Mutating a nanobody against Solirubrobacter micrococcal nuclease

The target is micrococcal nuclease from Solirubrobacter: MARARRARWAAALILACAGCSAAPSDVRQGRVVRVVDGDTLKVRVDGRVETVRVLGIDTPESKRPGAPVECGSRRAGTELRRLVDGRAVELRGDASQDAEDRFGRVLAYVSVEGSDVGEAMVAAGWARPYVYRGVPFARVDAYRAAARAARGRGAGVYGTCGGDFHRAA

The starting nanobody, numbered sequentially along its chain: QVQLQESGGGLVQAGGSLRLSCAASGNTSRVSIMGWYRQAPGKEREFVAAINRKGGAGYADSVKGRFTISRDNAKNTVYLQMNSLKPEDTAVYYCASRNEKYWGQGTQVTVSS

Folding the sequences together gives this model.
Amino acid sequence: MARARRARWAAALILACAGCSAAPSDVRQGRVVRVVDGDTLKVRVDGRVETVRVLGIDTPESKRPGAPVECGSRRAGTELRRLVDGRAVELRGDASQDAEDRFGRVLAYVSVEGSDVGEAMVAAGWARPYVYRGVPFARVDAYRAAARAARGRGAGVYGTCGGDFHRAA
Amino acid sequence: QVQLQESGGGLVQAGGSLRLSCAASGNTSRVSIMGWYRQAPGKEREFVAAINRKGGAGYADSVKGRFTISRDNAKNTVYLQMNSLKPEDTAVYYCASRNEKYWGQGTQVTVSS
Repeated sequence: MARARRARWAAALILACAGCSAAPSDVRQGRVVRVVDGDTLKVRVDGRVETVRVLGIDTPESKRPGAPVECGSRRAGTELRRLVDGRAVELRGDASQDAEDRFGRVLAYVSVEGSDVGEAMVAAGWARPYVYRGVPFARVDAYRAAARAARGRGAGVYGTCGGDFHRAA
Repeated sequence: QVQLQESGGGLVQAGGSLRLSCAASGNTSRVSIMGWYRQAPGKEREFVAAINRKGGAGYADSVKGRFTISRDNAKNTVYLQMNSLKPEDTAVYYCASRNEKYWGQGTQVTVSS
């Protein structure tokens, strides 16, 4: 069982602070409605469903029109679903990155009970760190460390697909 | 809801320098990553450099060491300092933001041999 899950989410019980403006406005709470693939999910936030692209990771593709299914894509989707499906999550943006991509997907870190889901996907070897245009995201060093460890263990794509996250199945 | 305006293009001799500017206006509080792209006649538009709000930057291999991207957050402006220019750098240079959703009109850079 996931013994590393901690209750970091008590922040929803914030003490009322008269005259204070400090609030966790960059963190939003939601519930996962559906996992689309290994790096994309639908989350209900304040009654609206948002499409979230997990910030800082890249996974094998399975739904690109006209392209073959990539090795490990189903397993990456299954692993993300195992971590988040039906669960309460925190969505946190990164000021060093855009809030949305050109398709309107929310770019955010996703956490369940204080655990970074993107980092967990990398540690399992079903995702790799993704650095858009060489411009680093805030958690890039942690994700790279997780990737090196996953590679050393032959986890996920490293063992199953020869380390090629975009190999045709 | 972000408007991008490039300036600073022109004609320069090989080995020379130019500095491009891209001023952002509109809803700029949501803009973090801004970048430069270029398109030569008959070629696909290609990435040149990008910078985030915290100054983290990335470059295409073809321009590393010759081009420097920088930004002034107070002015919502991004700069591309282009040194040691080559005829191969001749192109229309475009500014882009929000993961390539918003684009400027472009500014022509011509490097003569």

All structures and binding outcomes here are computed, and none has been measured.

1. Does S32N+I33L+E100R+K101P make the binder stick better? Prediction: No, it binds far worse, with no reliable placement on the target. In the starting binder, CDR1 residues Ser32 and Ile33 hold the target's Ala95 to Asp98 loop, while in CDR3 Lys101 leans on target Arg102 and Glu100 forms salt bridges with target Arg102 and Arg133. Reversing that charge may repel the arginines, though any of the mutations could be responsible. The start remains the working design.

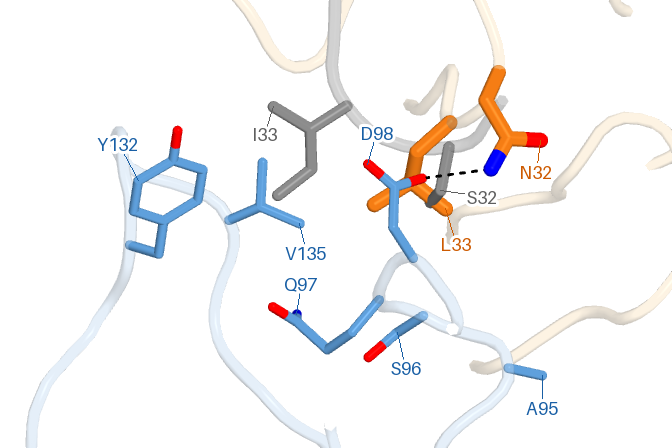
I33L and S32N beside target Ala95 to Asp98, Tyr132 and Val135, with old side chains gray, new ones orange and target residues blue. In every panel, a dashed line is a polar contact in that particular model; the text goes by what most predictions agree on, which may be fewer bonds.

2. Is I51F+N52Q+G56I+A57Y an improvement on the working design? Prediction: No, a large step backward. In the binder's CDR2, Asn52 hydrogen-bonds to the backbone of target Ser96, while Ile51, Gly56 and Ala57 skim target Val135. Every replacement is larger, and the variant finds no dependable binding position, perhaps because the loop becomes crowded.

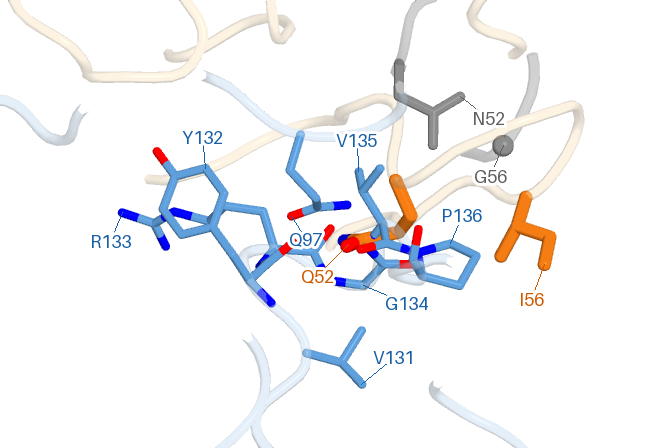
N52Q and G56I laid onto the working design's pose, near target Gln97 and Val131 to Pro136.

3. Could V31I+S32N weaken the interaction? Prediction: Yes, it likely weakens it greatly. Binder position 31 only brushes target Asp98, before and after. The new Asn32 keeps serine's hydrogen bonds to target Ala95 and Asp98 but drops the one to Ser96. Binder Lys54 also leaves target Ser96, and binder Asn99 loses its bond to target Tyr132. These losses may outweigh a new contact between binder Arg98 and target Asp98.

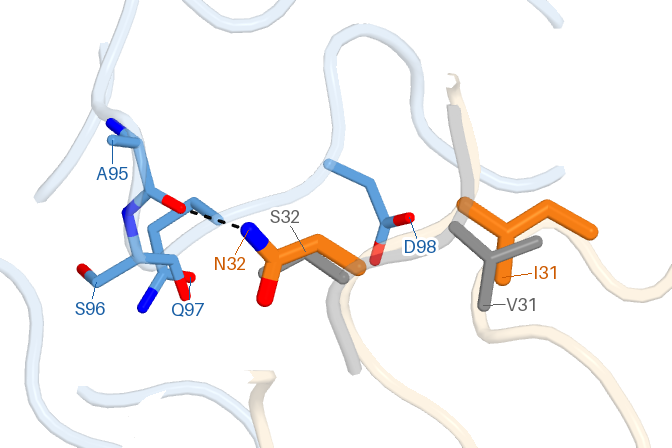
S32N and V31I beside target Ala95, Ser96, Gln97 and Asp98.

4. Does S32N+A50L+G56P+G58A tighten binding? Prediction: No, it makes binding far worse, and the complex is uncertain. Besides changing CDR1, this variant enlarges binder Ala50, Gly56 and Gly58, small residues lying lightly against the target's Arg133 to Pro136 loop. Added bulk or lost glycine flexibility could be the cause.

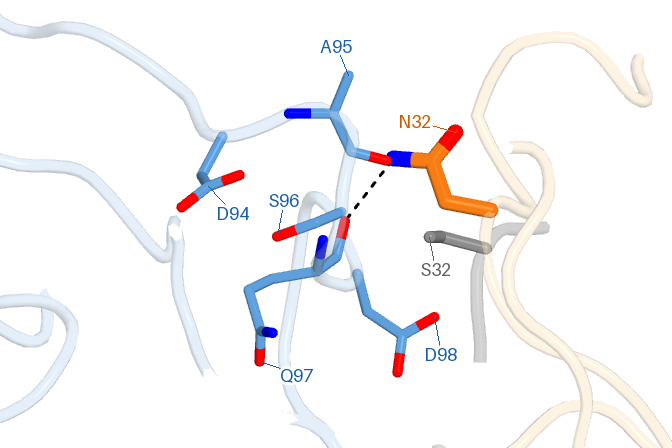
S32N beside target Asp94 to Asp98.

5. Is G56Q alone an improvement? Prediction: No, a step backward. Glutamine rests against target Pro136, which glycine hardly reaches. However, the binder's framework Tyr37 loses its hold on target Arg133, and binder Arg98 shifts its packing from target Glu100 to Asp98 and Tyr132. The local gain seems to come at a cost elsewhere.

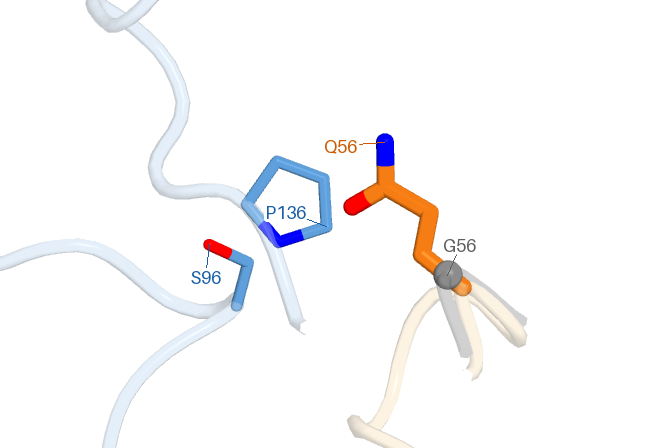
G56Q with target Ser96 and Pro136.

6. Could I51R+G58D loosen the binder's grip? Prediction: Yes, it likely loosens it severely, leaving no trustworthy pose. Binder Ile51 grazes target Val135, and binder Gly58 lies along target Arg133 to Val135. Aspartate might in principle pair with that arginine, but charged groups may be hard to accommodate beside the nonpolar valine.

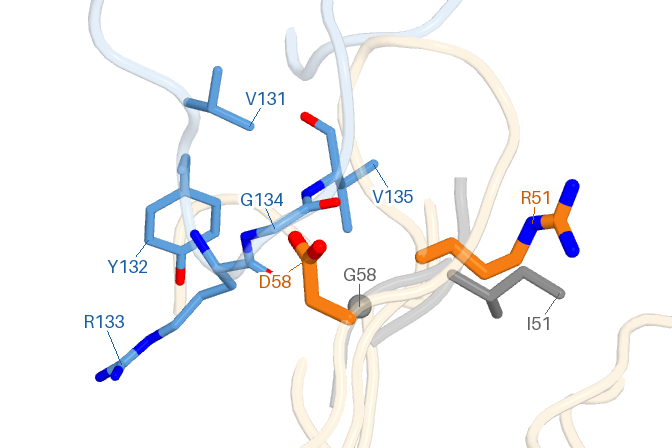
G58D and I51R laid onto the working design's pose, near target Val131 to Val135.

7. Does I33Y+I51Y+G56A+N99F help the binder stick? Prediction: No, binding is far worse, and the variant cannot be placed reliably. Binder Ile33 nestles among target Gln97, Tyr132 and Val135, and binder Asn99 hydrogen-bonds to target Asp98 and Tyr132. Aromatic rings may be too large for these sites, although the CDR2 mutations could also contribute.

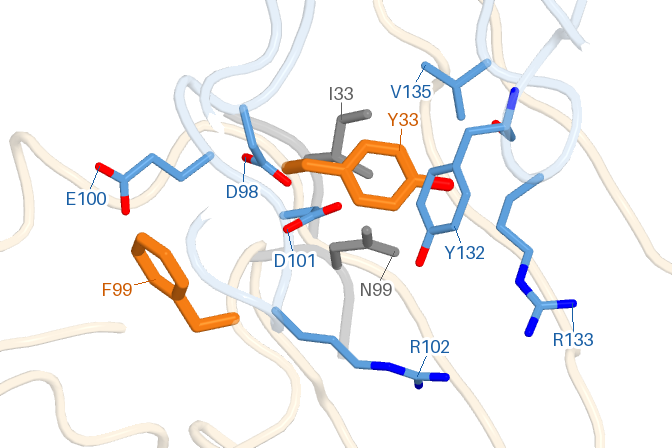
I33Y and N99F laid onto the working design's pose, near target Asp98, Asp101, Tyr132 and Val135.

8. Does S32N+N99Q improve on the working design? Prediction: Yes, an improvement. Binder Asn32 bonds to the backbone of target Ala95 and Gln97, where serine uses Ala95 and Ser96, and it lies against target Asp98. Binder Gln99 stays against target Asp101 and Tyr132 without asparagine's hydrogen bonds, and binder Tyr37 and Glu100 lose theirs to that tyrosine. The contacts do not readily explain the gain. Since S32N also appears in much poorer variants, its effect may depend on its partners. Both mutations enter the working design.

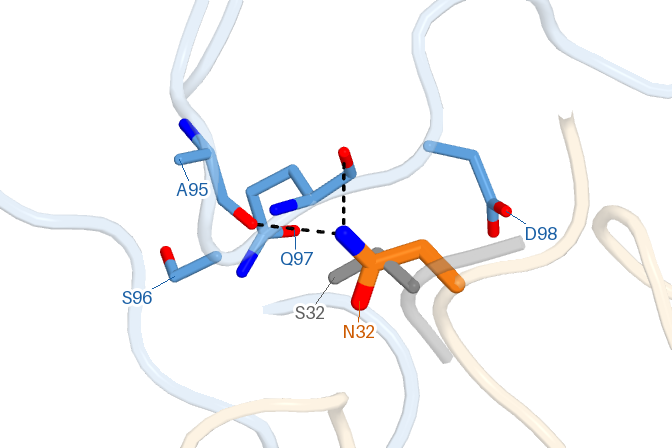
S32N with target Ala95, Ser96, Gln97 and Asp98.

9. Could R98H weaken the interaction? Prediction: Unlikely; it should strengthen it. Binder Arg98, in CDR3, makes a salt bridge with target Glu100 and bonds to the backbone of target Asp101, whereas histidine only skims that loop. Meanwhile binder Gln99 meets target Asp98 and binder Glu100 regains its bond to target Tyr132, though binder Lys54 leaves target Ser96. Removing the long arginine may let its neighbours settle better. R98H is carried forward.

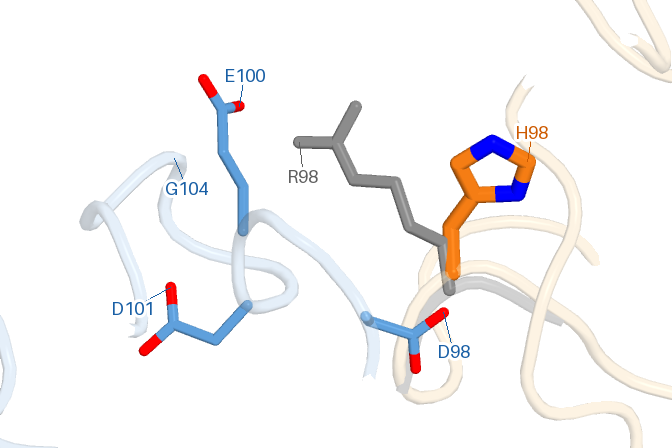
R98H near target Asp98, Glu100, Asp101 and Gly104.

10. Does A50I+A57G+Q99N+E100D give a firmer hold? Prediction: No, binding is far worse, with no settled arrangement. Binder Gln99 touches target Asp98, Asp101 and Tyr132, and binder Glu100 pairs with target Arg133. Their replacements keep the chemistry but shorten the reach, while isoleucine adds bulk at binder position 50. Asn99 is tolerated in the starting binder, so suspicion falls more on the other mutations.

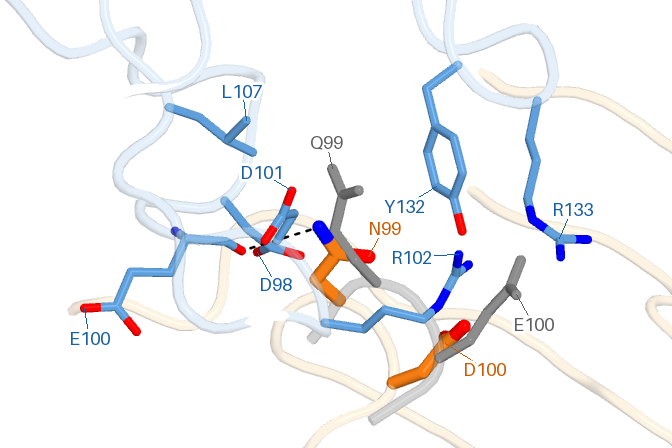
Q99N and E100D near target Asp98, Asp101, Arg102, Tyr132 and Arg133.

11. Is G58T a step forward? Prediction: No, a large step backward. This mutation alone leaves the binder without a credible pose. Binder Gly58 sits lightly against target Arg133, Gly134 and Val135, and there is probably no room for a side chain, which also fits the variants carrying alanine or aspartate here.

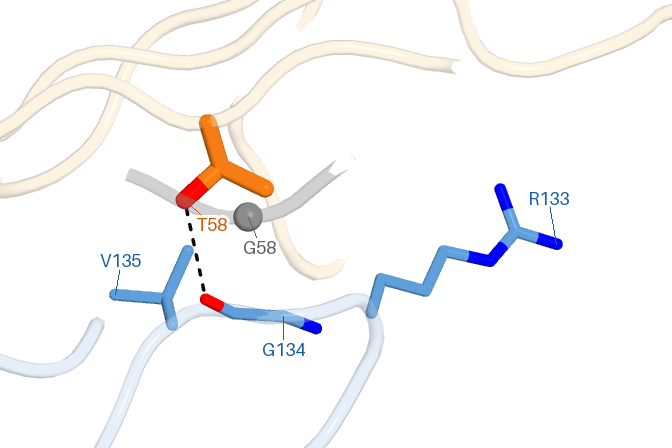
G58T beside target Arg133, Gly134 and Val135.

12. Could V31I alone weaken binding? Prediction: Unlikely; it should stay similar. Neither valine nor isoleucine at this CDR1 position now makes lasting contact with the target, so the extra carbon seems to matter little. The working design keeps Val31.

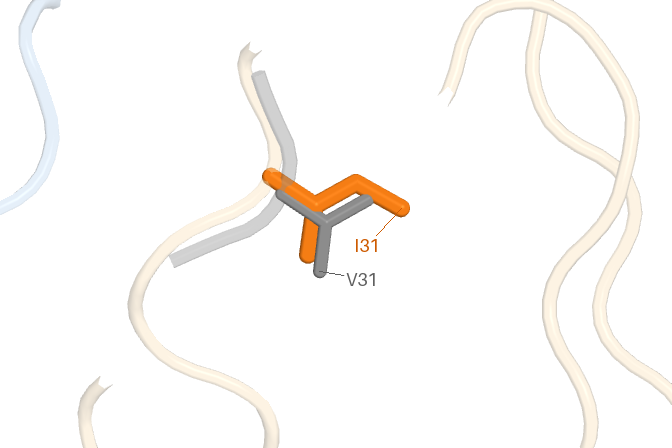
V31I, with no target residue close enough to be drawn.

13. Does K54L+G56Q+A57N+H98G make the binder stick better? Prediction: Yes, it improves binding. Binder Leu54 rests on target Ser96, where lysine lies on Ala95, and binder Gln56 reaches target Pro136. Binder positions 57 and 98 still make only glancing contact, but binder Gln99 gains a hydrogen bond to target Asp98, perhaps helped by the flexible glycine next door. No single mutation can take the credit, and G56Q alone is a setback in the starting binder. All four join the working design.

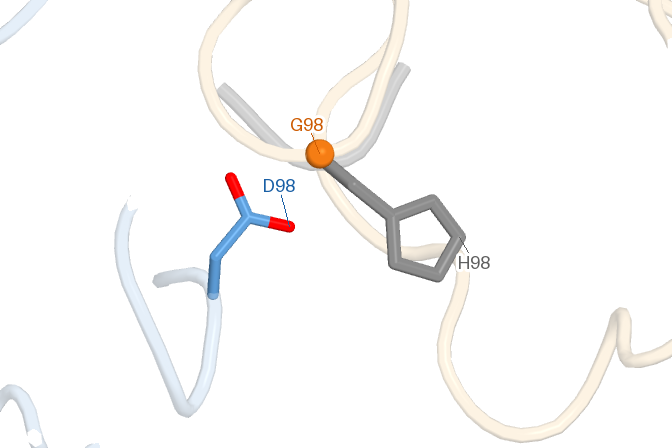
H98G near target Asp98.

14. Is N57L an improvement on the working design? Prediction: No, roughly equal. Polar asparagine and nonpolar leucine both merely brush target Gly134 and Val135, suggesting that this CDR2 side chain contributes little. The binder keeps Asn57.

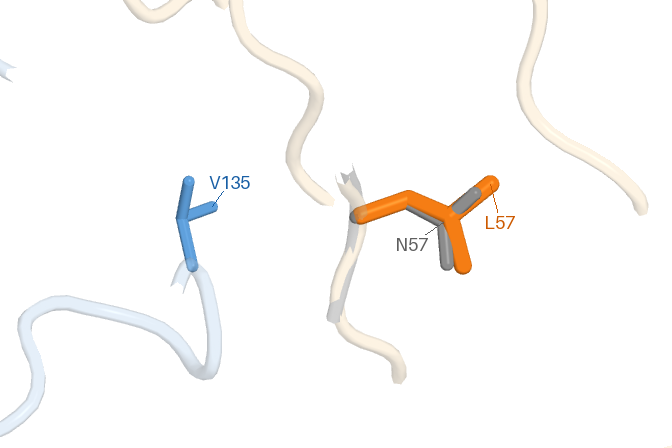
N57L beside target Val135.

15. Could N32S+Q56E+N57S+G98D weaken the interaction? Prediction: Yes, it likely weakens it. Binder Ser32 returns to bonding with the backbone of target Ser96 instead of Gln97, while binder positions 56 and 57 keep their contacts. Binder Gln99 now bonds to target Asp98 through its backbone rather than its side chain. The binder's new Asp98 lies near target Asp98, Glu100 and Asp101, so repulsion may outweigh a regained salt bridge from binder Glu100 to target Arg102.

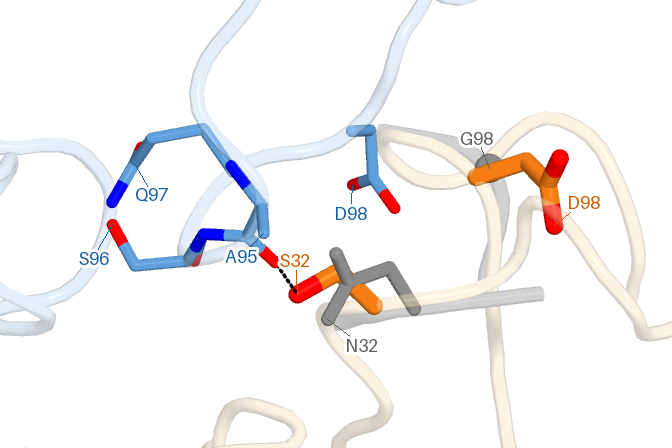
N32S and G98D with target Ala95 to Asp98.

16. Does A50L+N52Q+L54I+Q99G strengthen binding? Prediction: No, it makes binding far worse, and no convincing complex forms. Glycine removes the binder's Gln99 side chain, which bonds to target Asp98 and fits against Asp101, Leu107 and Tyr132. The CDR2 mutations may also disturb the fit at target Ser96 and Val135, so the blame cannot be assigned. The working design stands.

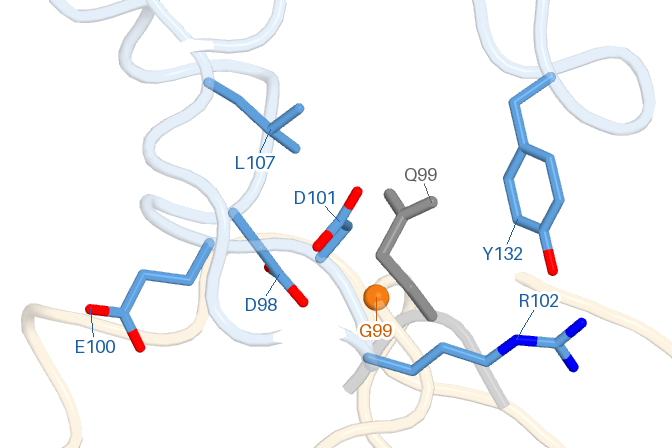
Q99G among target Asp98, Asp101, Leu107 and Tyr132.

The best design is variant 13, which differs from the start by S32N+K54L+G56Q+A57N+R98G+N99Q. It is predicted to bind far better than the start, with a confidently modelled interface.

Its sequence is: QVQLQESGGGLVQAGGSLRLSCAASGNTSRVNIMGWYRQAPGKEREFVAAINRLGQNGYADSVKGRFTISRDNAKNTVYLQMNSLKPEDTAVYYCASGQEKYWGQGTQVTVSS

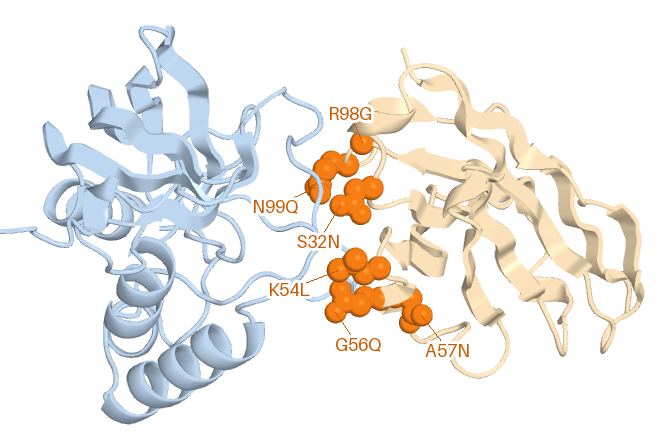
The whole final complex, with the target pale blue, the binder pale orange and side chains that differ from the start as orange spheres.

What, then, does this target want? Along its Ala95 to Asp98 loop, the predictions favor compact polar side chains that bond to backbone, as binder Asn32 and Asn52 do. They favor an aliphatic binder Ile33 between that loop and target Tyr132 and Val135, and an amide at binder position 99 long enough to reach target Asp98 and Leu107. Target Arg133 is met by the binder's aromatic Tyr37 and Phe47 and acidic Glu100. Binder Leu54, Gln56 and Lys101 add contact with target Ser96, Pro136 and Arg102 respectively. Most of these preferences are inferred from modelled contacts and combined mutations.

Single mutations give firmer guidance: the predictions favor keeping glycine at binder position 58 and giving up arginine at 98, where histidine or glycine serves, while positions 31 and 57 tolerate modest change. With less certainty, they argue against enlarging binder positions 33 and 50 to 52, placing an acid at 98, stripping the side chain from 99, or shortening the acid or reversing its charge at 100.